# Recognition of Dnd system-associated protein 4 by a helical minibinder

The target is Dnd system-associated protein 4 from Archaea. Its binding site is largely helical, with aromatic and aliphatic patches set among charged side chains.

Target sequence: MSVRHFNEPRDLAYGKAHAELFQGKESWIDKESRKIFAGKTQRDLFIFAMALGKSRNQKFDVKDRQANIPVQNMPERQKWAILSITLAENNDLLCLKDENSLYKEAERYVEGGIKILQSHVDKWGADYPKYLEAELKDILQNSEEDMK

Starting minibinder, 93 residues: SDDDDEEEELIDKKVKEMIDLLIDIREEKFGLSEEILKMVRDMLLAIKDPNGRKYLEENLVDKDNGGIKSMEALAEVMVAYAVLKDFKKKAKQ

Co-folded model of the target and the binder:
Amino acid sequence: MSVRHFNEPRDLAYGKAHAELFQGKESWIDKESRKIFAGKTQRDLFIFAMALGKSRNQKFDVKDRQANIPVQNMPERQKWAILSITLAENNDLLCLKDENSLYKEAERYVEGGIKILQSHVDKWGADYPKYLEAELKDILQNSEEDMK
Amino acid sequence: SDDDDEEEELIDKKVKEMIDLLIDIREEKFGLSEEILKMVRDMLLAIKDPNGRKYLEENLVDKDNGGIKSMEALAEVMVAYAVLKDFKKKAKQ
């Protein structure tokens, strides 16, 4: 029995309003998609949307949760990203032991990040990877300023 | 002056404390490896170090065609930066 069954939900969720982005022929991850997530997994899209939401401090309650993203065999690096956000949001270890709290903040940041991501894809289209490069450079430059 | 060094030491201590707490939970709940925890620490420290920053730019950016070549790595850097920023803000309160 895997450790996740003890205190870990079986699935990550997104809101029903965003389901078409995560699954189906018209999803952003479909290998024939013209979006930058073509051929990626649902977990890859989830983690990127979460990262974007956290970076912009945008989160919303998840409505009509669709718990369709299995956590079984999730890479440890993706678990790290989720858990570090959970820990940063709560400042104690008790949230890591509560199944209902473990992934809640990550899912909320996905809701915020998906809205930002839709706006970015609409605005930048095929240029979005170049925009992301500029964003990375800004993140690294600001980290030097923030550490002063 | 030593003020910037002292602040950086405090932030590194907070990040290390969080990693150590995750180790305790790993053994009970989640199976996070020492390699993952070390990678988190190294990524947060690389954001502060100009050589580490240059390394990340060289490995995350497609220099021939431009743009980000690894969405997964970018997401990890974005999370690490945002979490580090939160810890720094809370350490100053």
């Amino acid at each position: 029995m895997s450790v996740r069954h003890f205190n870990e939900p079986r699935d990550l969720a997104y809101g029903k309003a965003h389901a078409e982005l995560f699954q189906g022929k018209e999803s952003w991850i479909d290998k024939e998609s013209r979006k930058i997530f073509a051929g990626k997994t649902q977990r890859d899209l989830f983690i990127f949307a979460m990262a974007l939401g956290k970076s912009r401090n945008q989160k919303f309650d998840v409505k009509d949760r669709q718990a369709n993203i299995p956590v079984q065999n999730m890479p440890e690096r993706q678990k790290w990203a989720i858990l570090s956000i959970t820990l940063a949001e709560n400042n104690d270890l008790l949230c890591l032991k509560d199944e209902n709290s473990l992934y809640k903040e990550a899912e909320r940041y996905v809701e915020g990040g998906i809205k930002i991501l839709q706006s970015h894809v609409d605005k930048w289209g095929a240029d979005y990877p170049k925009y992301l490069e500029a964003e990375l450079k800004d993140i690294l430059q600001n980290s030097e300023e923030d550490m002063k | 002056s030593d003020d910037d060094d002292e602040e950086e030491e405090l932030i590194d201590k907070k990040v290390k404390e969080m990693i150590d707490l995750l180790i305790d939970i790993r053994e009970e709940k989640f199976g996070l490896s020492e390699e993952i925890l070390k990678m988190v620490r190294d990524m947060l420290l690389a954001i502060k170090d100009p050589n580490g920053r240059k390394y990340l730019e060289e490995n995350l950016v497609d220099k021939d065609n431009g743009g980000i070549k690894s969405m997964e790595a970018l997401a990890e850097v974005m999370v690490a930066y945002a979490v580090l920023k939160d810890f720094k803000k809370k350490a100053k309160q």

All structures and binding outcomes here are computer predictions, not measurements. Each trial mutates the best binder so far, called the reference, and is compared with it. The starting design is the first reference.

## 1. F30->G, G67->E, A75->I, K88->L

Binder F30 lies against target L83 and L102, and A75 against target F48. The G67 backbone hydrogen-bonds to target E133, while K88 meets target D146 and M147. Predicted binding is greatly reduced, and no reliable complex emerges. Losing the ring or crowding target F48 could each be responsible.

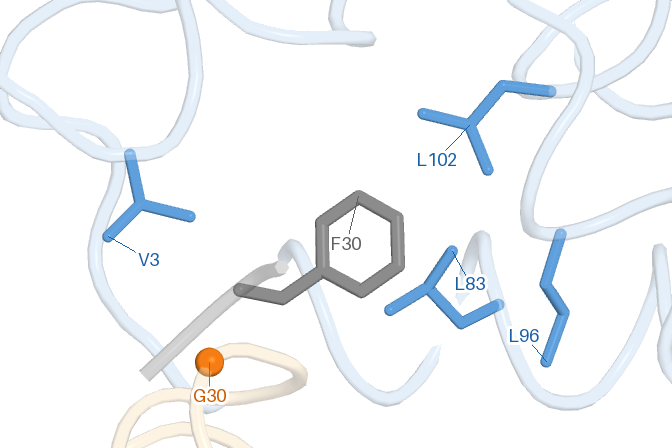
F30->G overlaid on the reference pose, with the old residue gray, the new orange, and target V3, L83, L96 and L102 blue. These views use one predicted model apiece and draw its polar contacts as dashes; a bond that most other predictions lack is treated as absent in the text.

## 2. E27->G, I68->R

Binder E27 has no stable partner. I68, in a loop, rests on target L132, E133 and L136 and shares a backbone hydrogen bond with target P129. Predicted affinity is much lower, with no dependable pose. Glycine may weaken binder helix 1, or this reference may rely on the isoleucine's packing.

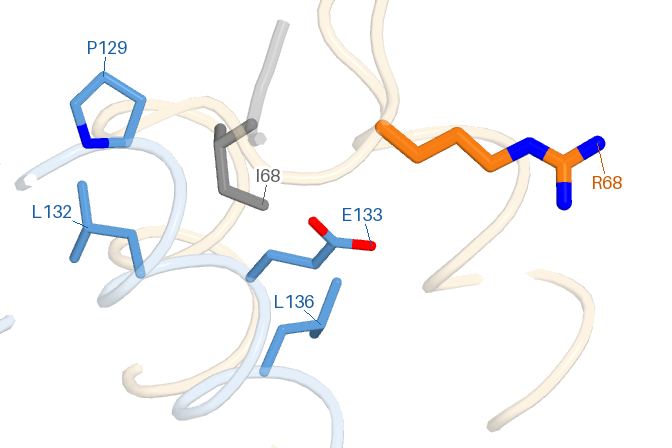
I68->R overlaid on the reference pose, beside target P129, L132, E133 and L136.

## 3. I68->R, L84->Y

The same loop mutation accompanies replacement of binder L84, which touches target M147. Predicted binding is sharply reduced, and the binder's placement is uncertain. Suspicion falls on I68->R in this background, although it is not tested alone.

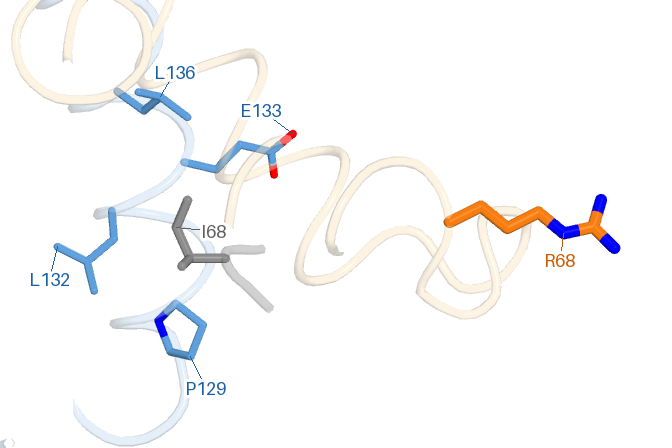
I68->R superimposed on the reference, near target P129, L132, E133 and L136.

## 4. P50->G, I68->R

Here I68->R is paired with a change at binder P50, a loop residue without lasting target contact. Again predicted affinity is far lower and no convincing complex forms. The shared loss of loop packing is a plausible cause.

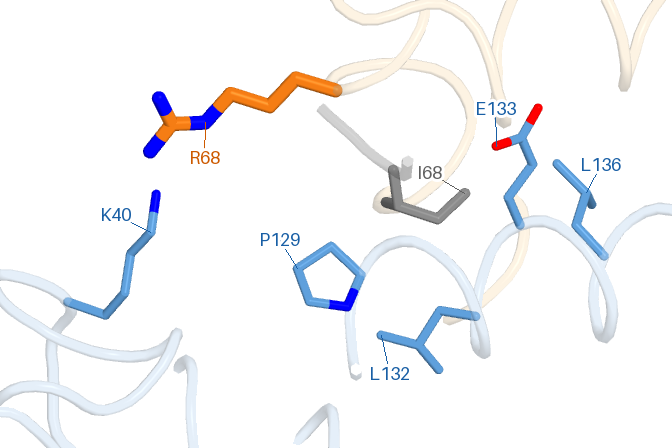
I68->R on the reference pose, with target K40, P129, L132, E133 and L136.

## 5. E7->M, G66->A, I68->Q, A80->E

Apart from I68, these binder residues only graze the target: E7 at target K148, G66 at target K130 and E133, and A80 at target W80. Predicted binding is strongly reduced, leaving no trustworthy pose. Lost isoleucine packing or a new charge beside the tryptophan may contribute.

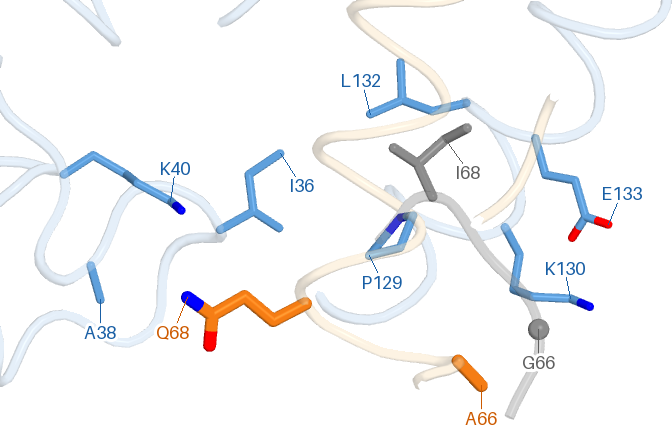
I68->Q and G66->A on the reference pose, near target P129, K130, L132 and E133.

## 6. V40->W, M71->L

Binder V40 touches target W80, and M71 sits among target I36, F37, F48 and L132. Predicted binding is improved, and this variant becomes the reference. W40 spans target W80, A81 and S84, while L71 keeps the methionine's partners except target L132. The tryptophan's broader surface may help, but neither mutation is isolated.

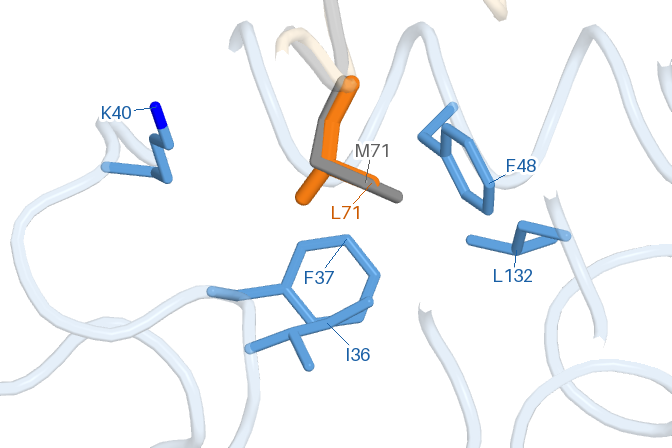
M71->L among target I36, F37, K40, F48 and L132.

## 7. R26->L, I68->R

Binder R26, in helix 1, lacks a regular partner, whereas I68 packs around target L132 and L136. Predicted affinity is much higher, and both mutations enter the reference. L26 meets target L83, and neighbouring binder L21 and I25 gain target L94 and L93, respectively. R68 holds no persistent contact. Given trials 2 to 4, better nonpolar packing along helix 1 probably compensates for the lost loop contacts, though the mutations from trial 6 may also matter.

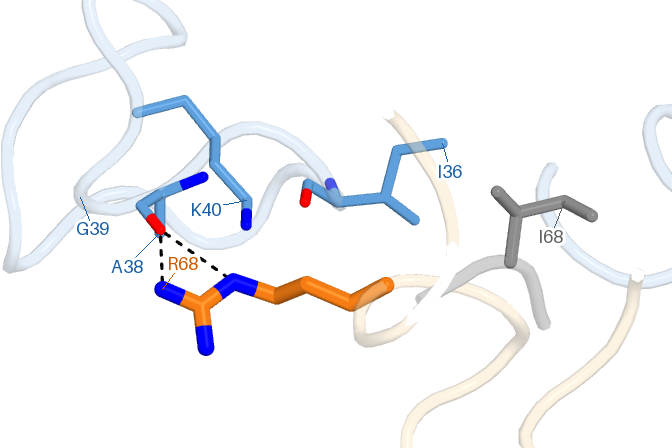
I68->R, with the earlier binder overlaid on the new pose, near target I36, A38, G39 and K40.

## 8. L32->N, L74->V, A82->D, K88->L

Binder L32 contacts target E76, K79 and W80. In helix 4, L74 touches target L136, A82 touches target K54, and K88 hydrogen-bonds to the backbone of target M147. The result is greatly reduced predicted binding, without a reliable pose. Making one packing leucine polar and shortening another may loosen separate parts of the interface.

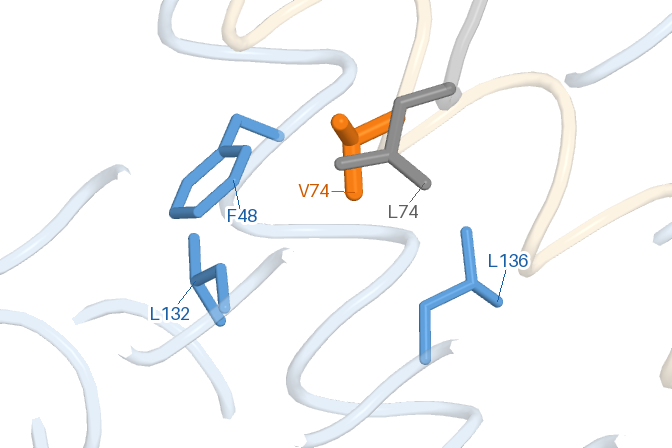
L74->V beside target F48, L132 and L136.

## 9. L22->F, E76->R

Binder L22 rests on target S84 and L87, and binder E76 forms a salt bridge with target R77. Predicted affinity is lower. F22 contacts target L93 instead, while R76 lies against target W80 with its positive charge close to target R77. Exchanging attraction for repulsion is a likely cost, perhaps compounded by the altered packing.

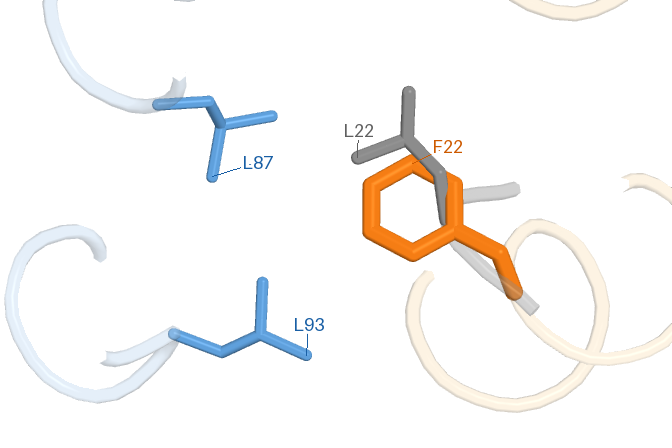
L22->F, with the reference overlaid on the new pose, beside target L87 and L93.

## 10. F30->R, V61->L, E76->W, K90->N

Binder F30 contacts target L83, L87, E99 and L102, and V61 brushes target E133. Binder E76 pairs with target R77, while K90 engages target A88, N90 and N91. Predicted binding is severely reduced. R30 forms salt bridges with target E8 and E99, but leaves the leucines and approaches positively charged target K79. W76 packs against target R77 and A81 without charge pairing, and N90 retains target A88 and N91. The new polar bonds apparently cannot repay these losses.

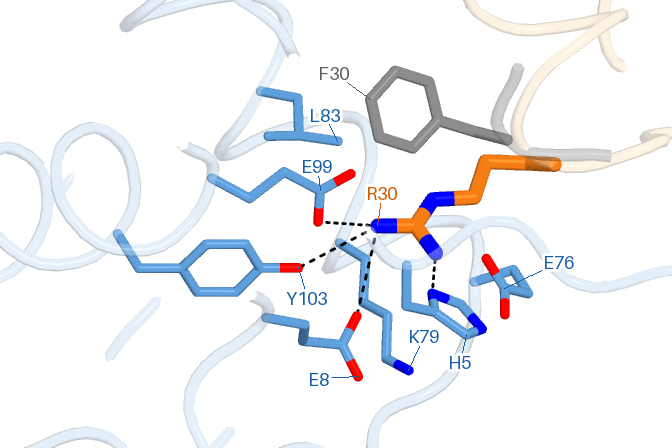
F30->R, with the reference overlaid on the new pose, near target E8, K79, L83 and E99.

## 11. M39->A, D86->E

Binder M39 only skims target R77. D86 forms a salt bridge with target K54, beside target A88 and E89. Predicted binding is essentially unchanged, so the reference stands. A39 remains marginal and E86 preserves the bridge, suggesting that either acid serves here.

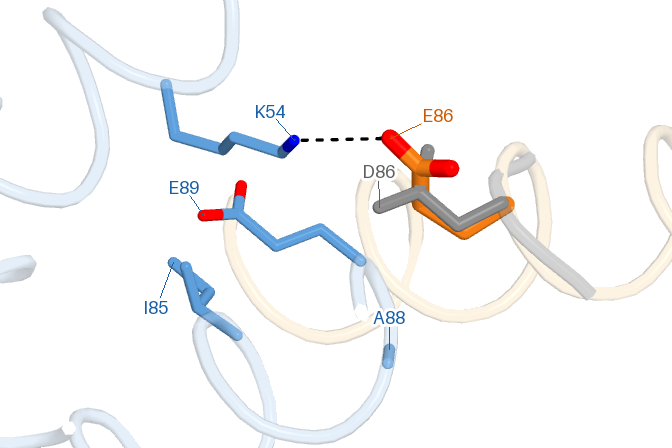
D86->E with target K54, I85, A88 and E89.

## 12. S33->D, L71->S

Binder S33 hydrogen-bonds to target E76 through both backbone and side chain, and L71 contacts target I36, F37 and F48. Predicted affinity stays about level, and neither mutation is kept. D33 retains only the backbone bond, and S71 only target F48. Although binder I36 gains target W80, the contacts do not readily explain this tolerance.

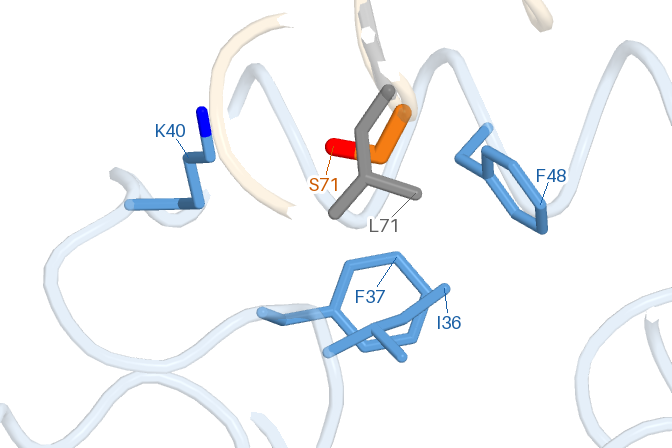
L71->S near target I36, F37, K40 and F48.

## 13. K29->I, D49->N

Binder K29 leans on target L96, while D49 has no consistent partner. Predicted binding is reduced. I29 adds target F6 and N49 stays unengaged, but binder L21 loses target L93 and L94, and F30 loses target L87. A local gain may thus disturb the seating of helix 1.

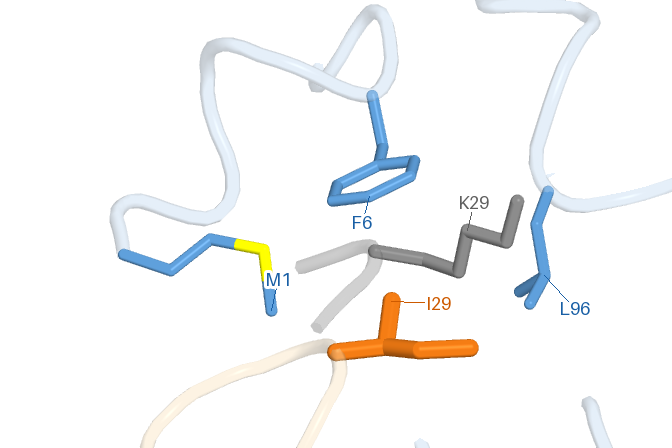
K29->I beside target M1, F6 and L96.

## 14. W40->V, P50->G, L71->M, L84->Y

Binder W40, against target W80, and L71, against target I36, F37 and F48, revert to their starting identities. P50 has no steady partner, and L84 touches target M147. Predicted affinity is higher, making this the reference. V40 keeps target W80, M71 adds target P129, G50 grazes target E144, and Y84 makes no lasting contact. Binder I36 and M39 also gain target W80. This repacking may explain the benefit, but no single mutation can be credited.

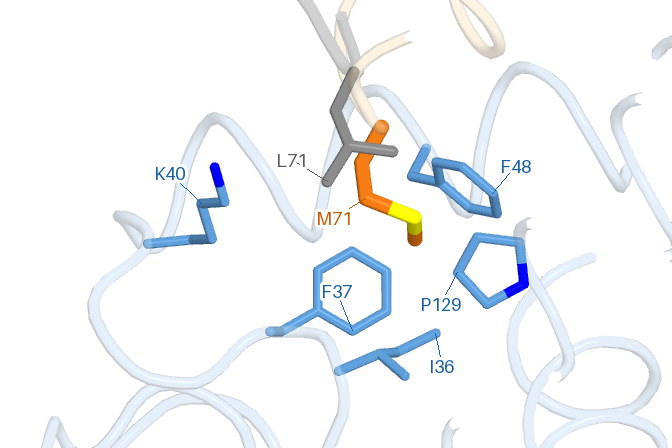
L71->M among target I36, F37, K40, F48 and P129.

## 15. F30->P, R53->G, K69->E, M78->V

Binder F30 meets target L83 and L102, R53 forms a salt bridge with target D138, and K69 touches target E133. M78 nestles among target F48, A51, L52, L132 and L136. Predicted binding is drastically reduced, with no well-defined complex. Proline and glycine may destabilize helices, glutamate may repel target E133, and valine may underfill the methionine's pocket.

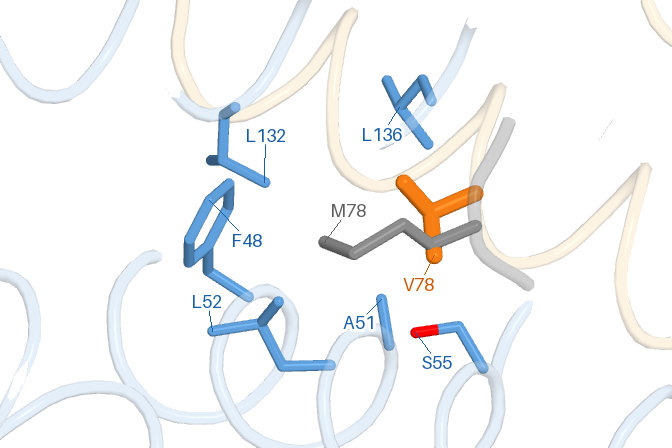
M78->V surrounded by target F48, A51, L52, S55, L132 and L136.

## 16. F30->V, G50->T, L56->F, F87->W

Binder F30 lies on target L83 and L102, G50 brushes target E144, L56 touches target L140, and F87 touches target A88. Lower predicted affinity results. V30 trades target L102 for target F6 and K79, and T50 disengages. F56 adds target L136 and K137, and W87 moves to target L87. Binder R53 loses its bridge to target D138, which, with the shorter reach at position 30, may outweigh the gains.

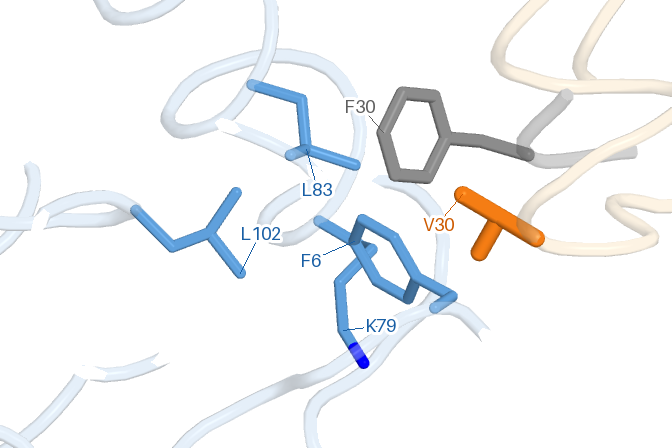
F30->V near target F6, K79, L83 and L102.

## What the predictions favor

The best design is that of trial 14, with much higher predicted affinity than the start. Its net mutations are R26->L, P50->G, I68->R and L84->Y.

Final sequence: SDDDDEEEELIDKKVKEMIDLLIDILEEKFGLSEEILKMVRDMLLAIKDGNGRKYLEENLVDKDNGGRKSMEALAEVMVAYAVYKDFKKKAKQ

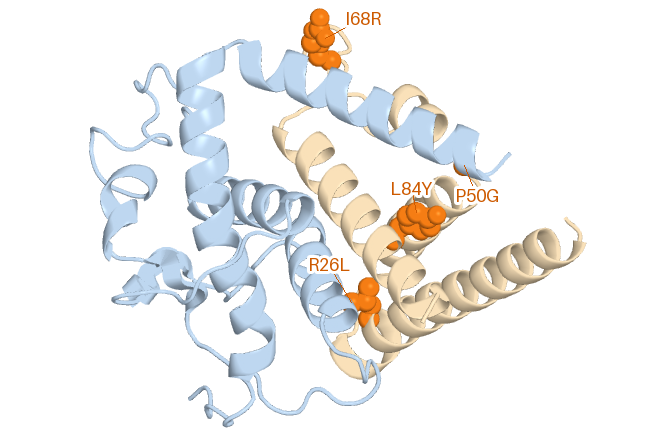
The final complex, with the target pale blue, the binder pale orange, and side chains that differ from the start as orange spheres.

The predictions favor broad nonpolar packing. In binder helix 1, aliphatic L21, L22, I25 and L26 and aromatic F30 cover target L83, L87, L93, L94 and L102. Binder I36, M39, V40 and M43 gather around target W80. In helix 4, binder M71, L74, A75 and M78 cover the patch around target F48 and L136, and V79 and V83 extend the contact to target I85. Several of these positions are never varied, so their roles rest on the modelled structure alone.

Complementary charges complete the fit: binder E76 with target R77, binder R53 with target D138, and either acid at binder position 86 with target K54. Binder position 71 appears tolerant, whereas replacing I68 is favored only in designs carrying L26. Within the limits of combined mutations, the predictions argue against removing the binder's F30 ring, shortening L74 or M78, reversing the charge at binder position 76, or adding a contact at the expense of neighbouring packing.